Recognition of an archaeal DUF211 protein by an antibody Fv

The starting design is an antibody Fv modelled against a DUF211 domain-containing protein from Thermoprotei.

Target: MGIKKIVLDVLKMLKGPTIIDVARRLLEIDGIKSVNIKVNEIDVETLTLTITIEGTDIDFNTIKNVIEDLGGVIHSVDEVTATKE

Starting design: VH: QVQLQESGPGLVKPSETLSLTCTVSGGSIGNRNSYWGWIRQPPGKGLEWIGSIRSRRTTSYNPSLKSRVTISVDTSKNQFSLKMNSMTAADTAVYYCARLSPILKRLRRPIIIYLFLYWGQGTLVTVSS VL: QSALTQPPSVSGAPGQRVAISCTGSSANLGDENSVHWYQQLPRTAPKLLIYGNNKTASGVPDRFSGSQSGTSASLVITGLQPEDEADYFCQSQESGSGIVVFGTGTKVTVL

Structure prediction before any mutation:
Amino acid sequence: MGIKKIVLDVLKMLKGPTIIDVARRLLEIDGIKSVNIKVNEIDVETLTLTITIEGTDIDFNTIKNVIEDLGGVIHSVDEVTATKE
Amino acid sequence: QVQLQESGPGLVKPSETLSLTCTVSGGSIGNRNSYWGWIRQPPGKGLEWIGSIRSRRTTSYNPSLKSRVTISVDTSKNQFSLKMNSMTAADTAVYYCARLSPILKRLRRPIIIYLFLYWGQGTLVTVSS
Amino acid sequence: QSALTQPPSVSGAPGQRVAISCTGSSANLGDENSVHWYQQLPRTAPKLLIYGNNKTASGVPDRFSGSQSGTSASLVITGLQPEDEADYFCQSQESGSGIVVFGTGTKVTVL
């Protein structure tokens, strides 16, 4: 049993780590197999992102901590896919 | 460039409901990341935040007004609206719609802080018999 | 209901320096808060001047500056110009709740 896909709405500072850095850092988490990041909106000091994460037994709290360490905030979890295995 | 325009009645009778609409151009209100707010200013007085909505997500209201205020979004018309029940003379004011811009302040963890970057021209609403 | 406190008015001659204070509490103007400043010219909508305590909005002249210390913030206008005659409002956001709070407003008069 585990989370196989999660879609996040994330607000991130313009300055600091890039979305490339975010993707690489998220891929370092055990269980994550792919990360897709789409920039939806650029504002005065922030980016709004859709982050799609796929894998096996995904740990949300680890993802949240990584995003916060990189200067982002999770607005919402927009989609979750969980399966029995 | 985002532009906002308020529309609605300029005169409301006491105890009736105010209904205002803000039409957005130069941007899409349907983006789930959109932030929109209402502010009012009684003649010769200061600014009072009424409430804000993140498109189809969450609403935040001024606690002093929360019991009689509803903010909603109509993505098909690219508009958001304010309804305020039980109007009194004290509610006479210029009503502004605005787009909120988030910034992040980094403390131990980042927090979201909003500022009002784009404002409508304002519409005067008078509450009178 | 709490508001941020500003002096009702300040005045200065052209070329002089004026300062506008904005005072709050630890809940709405402390370490977890930032202050924004708006200029409202007569019969117009407010316009953002300063955000995040001290950052200048696009198109705003260098003579406008902002700062925050403790539970107080300040907007400073150096080299005061006749067109600076307006109302000025500070704004913050209450910690935790996210409630938006505006200052009481300050009228700047150019003598």
């Amino acid at each position: 049993m585990g989370i196989k896909k999660i879609v996040l709405d994330v607000l991130k500072m313009l300055k600091g780590p890039t979305i490339i850095d975010v993707a690489r850092r998220l891929l370092e988490i055990d269980g994550i197999k792919s990360v897709n990041i789409k920039v939806n909106e650029i504002d005065v000091e922030t980016l709004t992102l859709t982050i799609t994460i796929e894998g096996t037994d995904i740990d949300f709290n680890t993802i949240k901590n990584v995003i916060e360490d990189l200067g982002g905030v999770i607005h919402s979890v927009d989609e979750v896919t969980a399966t029995k295995e | 460039q985002v532009q906002l325009q308020e529309s609605g009645p300029g005169l409301v009778k006491p105890s009736e409901t105010l209904s205002l609409t803000c039409t957005v151009s130069g941007g899409s209100i349907g983006n789930r990341n959109s932030y929109w707010g209402w502010i009012r200013q009684p003649p010769g007085k200061g600014l009072e935040w009424i409430g804000s909505i993140r498109s189809r997500r969450t609403t935040s209201y001024n606690p002093s007004l929360k019991s009689r205020v509803t903010i909603s979004v109509d993505t098909s018309k690219n508009q958001f609206s304010l309804k305020m029940n039980s109007m009194t003379a004290a509610d006479t004011a210029v009503y502004y719609c605005a787009r909120l811009s988030p910034i992040l302040k980094r403390l131990r963890r980042p927090i979201i802080i909003y500022l009002f970057l784009y404002w409508g021209q304002g519409t005067l609403v008078t509450v009178s018999s | 209901q709490s508001a941020l406190t500003q002096p009702p008015s300040v005045s200065g001659a052209p070329g002089q320096r004026v300062a506008i204070s904005c005072t709050g509490s630890s809940a709405n103007l402390g370490d977890e808060n930032s202050v924004h400043w708006y200029q409202q010219l007569p019969r117009t909508a407010p316009k953002l001047l300063i955000y995040g305590n001290n950052k200048t909005a696009s198109g705003v002249p260098d003579r406008f500056s902002g700062s925050q210390s403790g539970t107080s913030a300040s907007l400073v206008i150096t080299g005061l110009q006749p067109e600076d005659e307006a109302d000025y409002f500070c704004q913050s956001q209450e910690s935790g709740s996210g409630i938006v709070v505006f200052g009481t407003g300050t009228k700047v008069t150019v003598l």

All structures and binding changes here are computed predictions, not experimental observations. Binder residues are marked HC (heavy chain) or LC (light chain), and unmarked residues are the target's. Numbering is sequential along each chain.

The long CDR-H3 loop lays HC P102, HC L104, HC P110 and HC I112 over a largely nonpolar patch around L11, M13 and V73, while HC R106 hydrogen-bonds to the helical backbone at E68 and D69. Along an acidic stretch, HC R99 pairs with E41 and D43, HC S101 hydrogen-bonds to D43, and HC I103, LC Y51 and LC K55 meet E45. Arginines from CDR-H1 and CDR-H2 reach D9 and D78 on the strands. Each candidate is made from, and compared with, the best design so far, called the incumbent.

1. HC P110L ranks better and becomes the incumbent. The proline in CDR-H3 rests against E68 and V73, whereas leucine covers G71, G72 and V73. Glycines leave their backbone accessible, and a longer nonpolar side chain may fit that surface more closely. The gain comes despite HC I112 losing contact with H75.

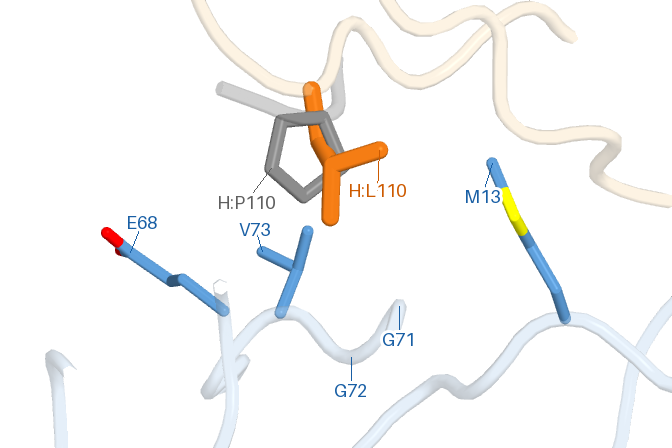
HC P110L near E68, G71, G72 and V73, with the old side chain gray, the new one orange and target residues blue. Only one of the repeated predictions is pictured each time, with dashes for its possible hydrogen bonds; some don't hold up in repeat predictions, and the text doesn't count them.

2. HC I103D is computed to be unfavorable and is discarded. Both side chains lie against E45 in a target loop, but aspartate brings a negative charge close to the glutamate. Repulsion is the likely cost, and LC Y51 also loses its packing against V44.

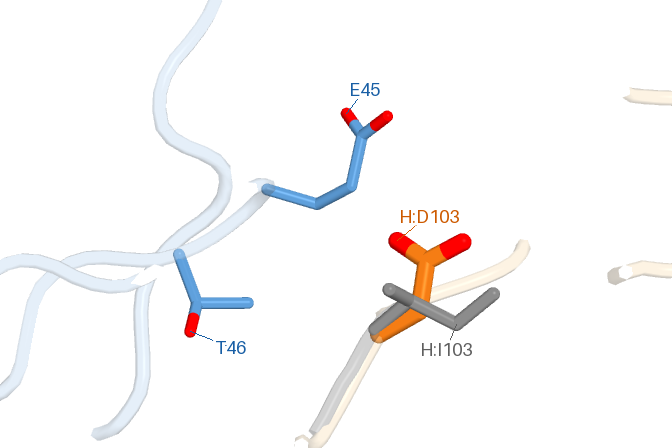
HC I103D beside E45 and T46.

3. HC I112E ranks better and is carried forward. Like the isoleucine, glutamate leans on L11, and it adds a hydrogen bond to H75. Its methylene groups and polar tip seem suited to this border between nonpolar and polar surface. Elsewhere, HC R106 gains a hydrogen bond to the D69 backbone, and HC S34 loses one to E41.

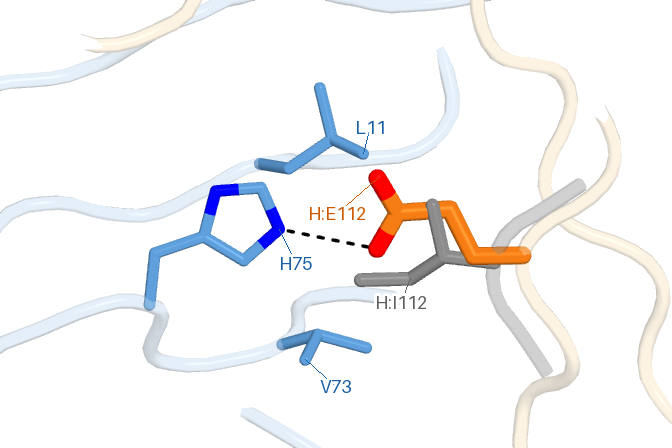
HC I112E with L11, V73 and H75.

4. HC N33G/L107V/L115F is computed to be favorable, and all three mutations enter the incumbent. In CDR-H1, glycine gives up the asparagine's hydrogen bonds to D9 and H75 and most of its contact with T48, while HC R54 regains a salt bridge to D9. In CDR-H3, HC F115 reaches V44, where leucine had no lasting contact, and HC position 107 stays disengaged. New nonpolar packing or extra room near D9 could help, but the contributions cannot be separated.

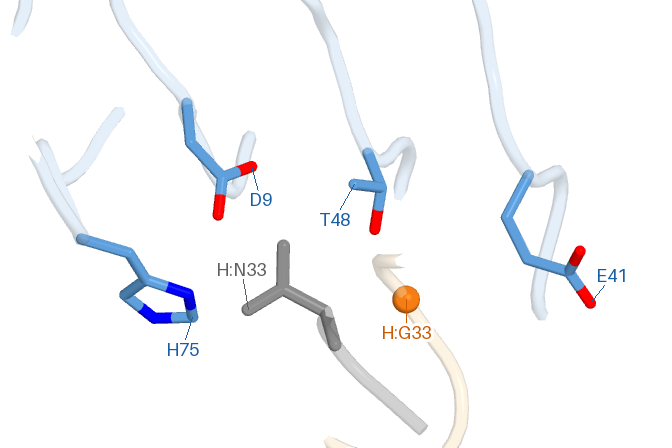
HC N33G among D9, E41, T48 and H75.

5. HC L100V ranks about level with the incumbent, which stays. Either side chain at this CDR-H3 position only grazes D43, so shortening it probably has little to disturb. Elsewhere, HC R32 picks up contact with N40 and HC L104 loses contact with T46.

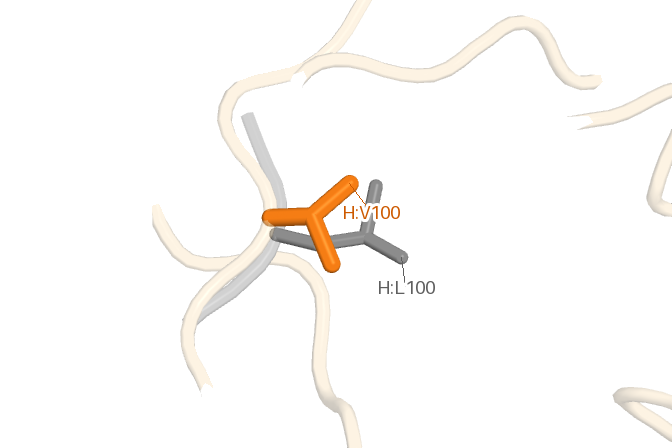
HC L100V, with no target residue close enough to draw.

6. HC L100T is computed to be roughly neutral and is not kept. Threonine offers a hydroxyl group, yet it merely brushes D43, as leucine does. Together with the valine result, this suggests a position peripheral to recognition.

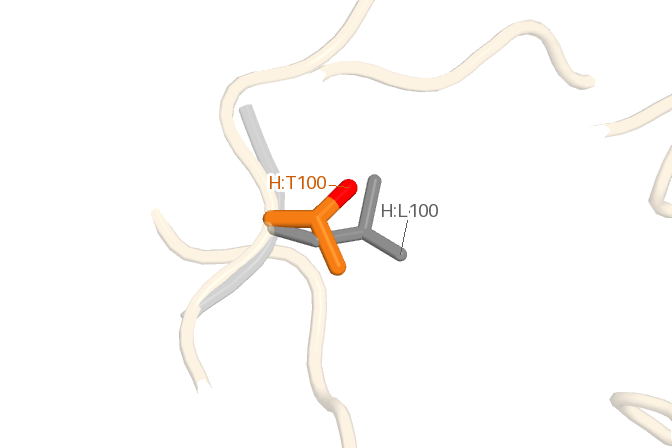
HC L100T, with no target residue within drawing range.

7. HC R32Q leaves the ranking essentially unchanged, so arginine remains. Salt bridges from CDR-H1 to D9 and D78 give way to a hydrogen bond with D9 and packing against D9 and N40. HC R57 meanwhile forms its own salt bridge to D9. A neutral donor and a substitute cation may together make up for the lost charge.

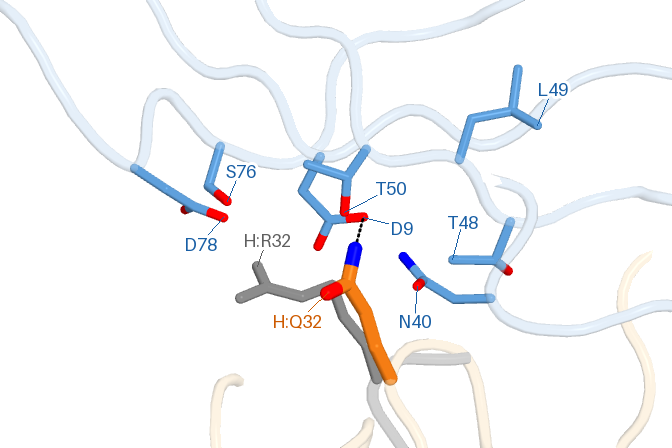
HC R32Q facing D9, N40, T50 and D78.

8. HC R32F/L104G with LC Y51F ranks far worse and is rejected. HC F32 touches D9 and D78 but cannot pair with their charges. HC G104 surrenders the leucine's packing against L11, K12 and M13 and scarcely reaches T46. LC F51, in the framework, keeps V44 but loses both packing and a hydrogen bond to E45. Stripping cover from the nonpolar patch is a plausible cost, although none of these mutations is tested alone.

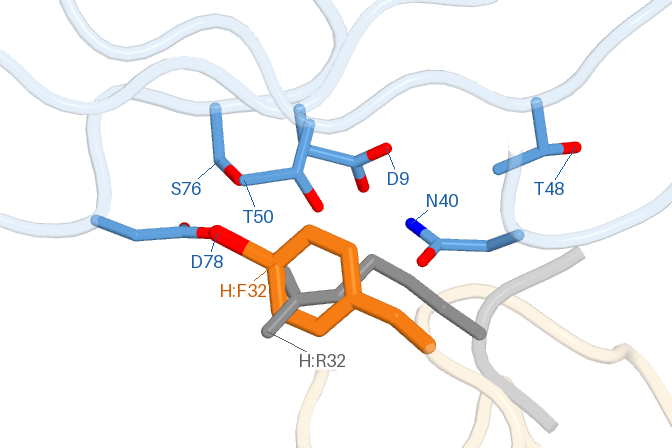
HC R32F near D9, N40, T50 and D78.

9. HC S101G is computed to be strongly unfavorable, and serine stays. Removing this small CDR-H3 side chain eliminates the hydrogen bond to D43, and HC F115 comes away from V44. The size of the penalty suggests that serine both anchors the loop and helps position its neighbors. Glycine's greater backbone freedom may add to the cost.

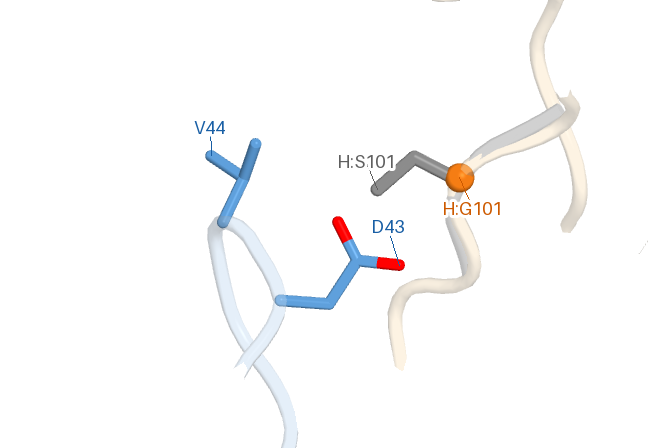
HC S101G beside D43 and V44.

10. With HC N31S, the candidate ranks about the same and is set aside. Serine preserves the asparagine's hydrogen bond from CDR-H1 to E41, so either small donor appears adequate. HC R54 loses its salt bridge to D9 and its packing against H75 without an evident penalty.

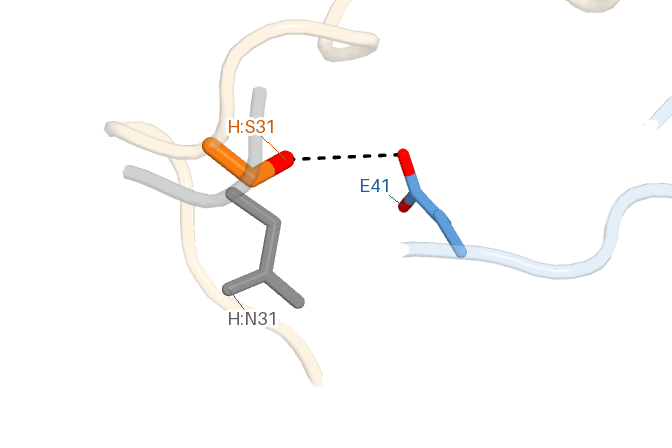
HC N31S next to E41.

11. HC Y35W makes no appreciable difference to the ranking and is not adopted. Tyrosine only skims L11 and H75, and the larger indole finds no stable contact, so the added bulk apparently goes unused. A hydrogen bond to E41 passes from HC N31 to HC S34.

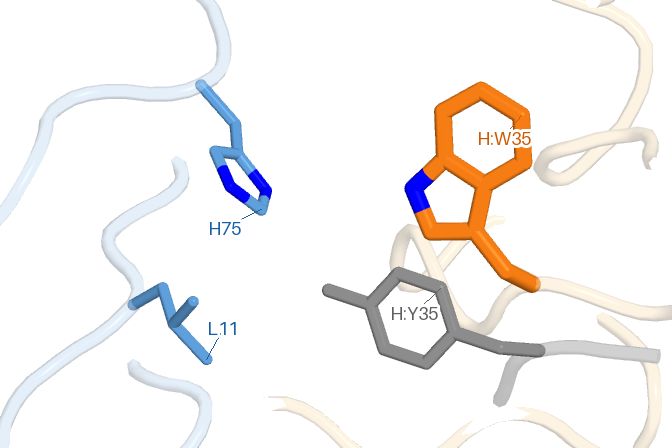
HC Y35W near L11 and H75.

12. LC K55Y is computed to be about neutral, leaving the incumbent in place. The CDR-L2 lysine lies against E45 and forms a salt bridge with it, but also sits near the positive K15. Tyrosine engages neither. Losing an attraction and a repulsion together may explain the even result.

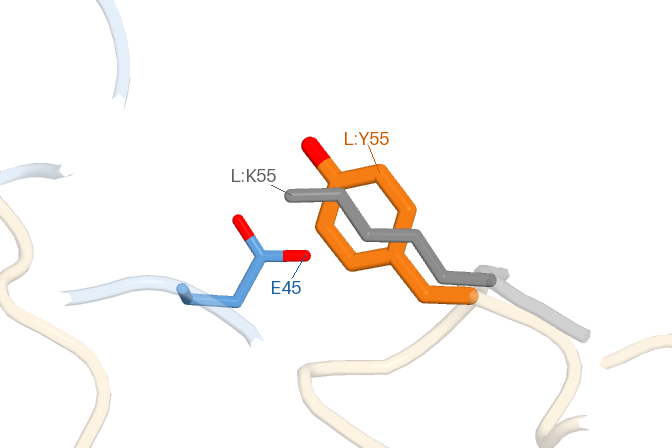
LC K55Y near E45.

13. HC R57I/R99Y/S101R ranks far worse and is dropped. HC I57 loses only a marginal contact with D78. HC Y99 forfeits the salt bridges to E41 and D43, which HC R101 takes over in place of the serine's hydrogen bond. HC N31 also loses its bond to E41, and HC R54 its D9 salt bridge and H75 packing. Pairing the same acids from another position is not enough here, perhaps because the geometry differs, though no single mutation can be blamed.

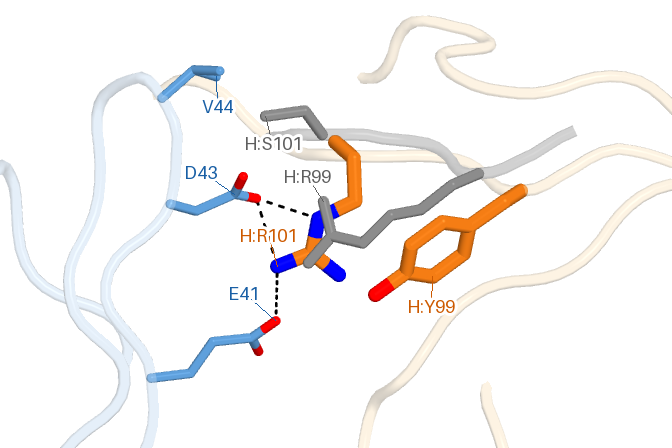
HC R99Y/S101R with E41, D43 and V44.

14. HC R54F ranks on a par with the incumbent and is not retained. The CDR-H2 arginine pairs with D9 and both hydrogen-bonds to and lies against H75, whereas phenylalanine makes no persistent contact. The contacts do not explain why this loss is tolerated, a reminder that a modelled salt bridge need not bring a net benefit.

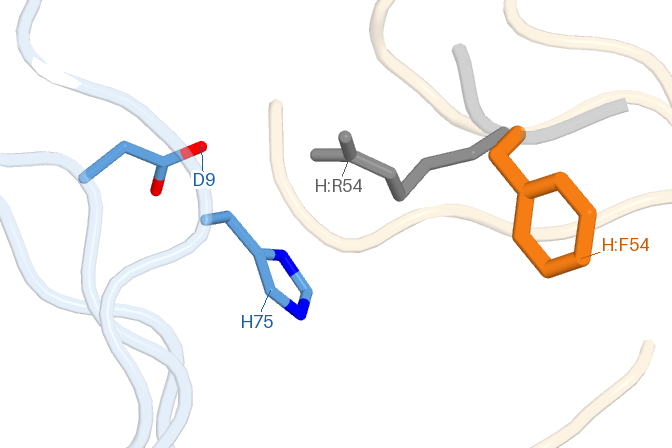
HC R54F near D9 and H75.

15. For HC L104I, the computed effect is negligible, and leucine is kept. Isoleucine covers the same L11, K12, M13 and T46, while HC L110 adds contact with E68. The patch seems to accept either branching pattern in a nonpolar side chain of this size.

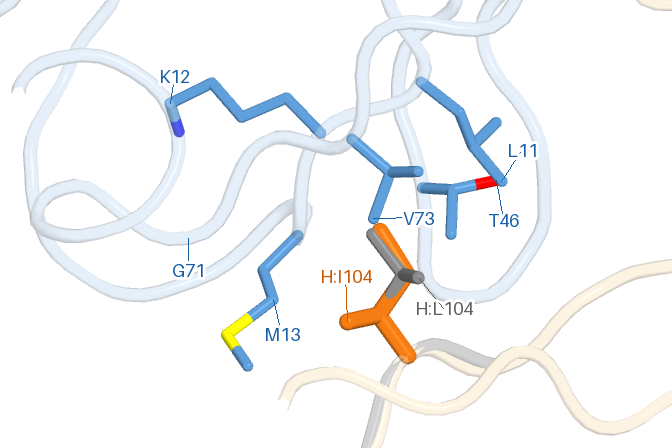
HC L104I with L11, K12, M13 and T46.

16. HC G33R/L110P/E112I is computed to be highly unfavorable, and the incumbent stands. Where glycine hardly meets the target, HC R33 forms salt bridges to D9 and D78, hydrogen-bonds to T50 and rests on T48. The other mutations undo two earlier gains, removing the packing on G71 and G72 and the glutamate's hydrogen bond to H75. HC L104 also loses T46. The reversions probably contribute to the decline, while the arginine's own effect remains unresolved despite its new contacts.

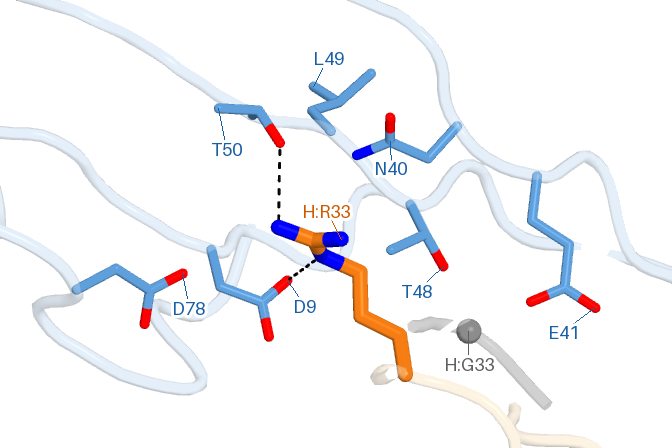
HC G33R among D9, T48, T50 and D78.

The best design overall is candidate 4, which carries HC N33G/L107V/P110L/I112E/L115F. It ranks far better than the starting design, and its interface is predicted with confidence.

Final design: VH: QVQLQESGPGLVKPSETLSLTCTVSGGSIGNRGSYWGWIRQPPGKGLEWIGSIRSRRTTSYNPSLKSRVTISVDTSKNQFSLKMNSMTAADTAVYYCARLSPILKRVRRLIEIYFFLYWGQGTLVTVSS VL: QSALTQPPSVSGAPGQRVAISCTGSSANLGDENSVHWYQQLPRTAPKLLIYGNNKTASGVPDRFSGSQSGTSASLVITGLQPEDEADYFCQSQESGSGIVVFGTGTKVTVL

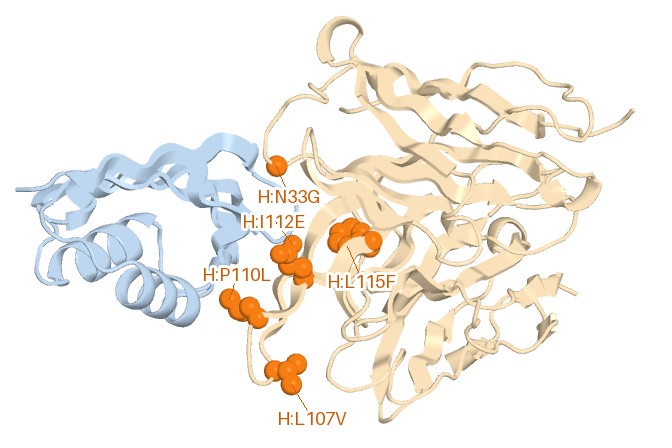
The final complex, with the target pale blue, the binder pale orange and side chains that differ from the start as orange spheres.

The predictions favor a binder whose CDR-H3 combines nonpolar cover with well-placed hydrogen bonds. They prefer leucine or isoleucine at HC 104 over L11 and M13, leucine at HC 110 along G71 to V73, and glutamate at HC 112 between L11 and H75. Serine at HC 101, bonded to D43, is the clearest requirement from a single mutation. Arginine at HC 99 against E41 and D43, phenylalanine at HC 115 on V44, tyrosine at LC 51 beside E45 and glycine at HC 33 also belong to the favored arrangement, although their support comes only from combined mutations.

HC positions 31, 32, 35, 54 and 100 and LC position 55 tolerate the single substitutions tried, without gain. The predictions argue against an acid at HC 103 beside E45, glycine at HC 101, and combinations that strip the nonpolar patch or rearrange the partners of D43. Although the site is rich in acids, new salt bridges alone are a poor guide to predicted affinity.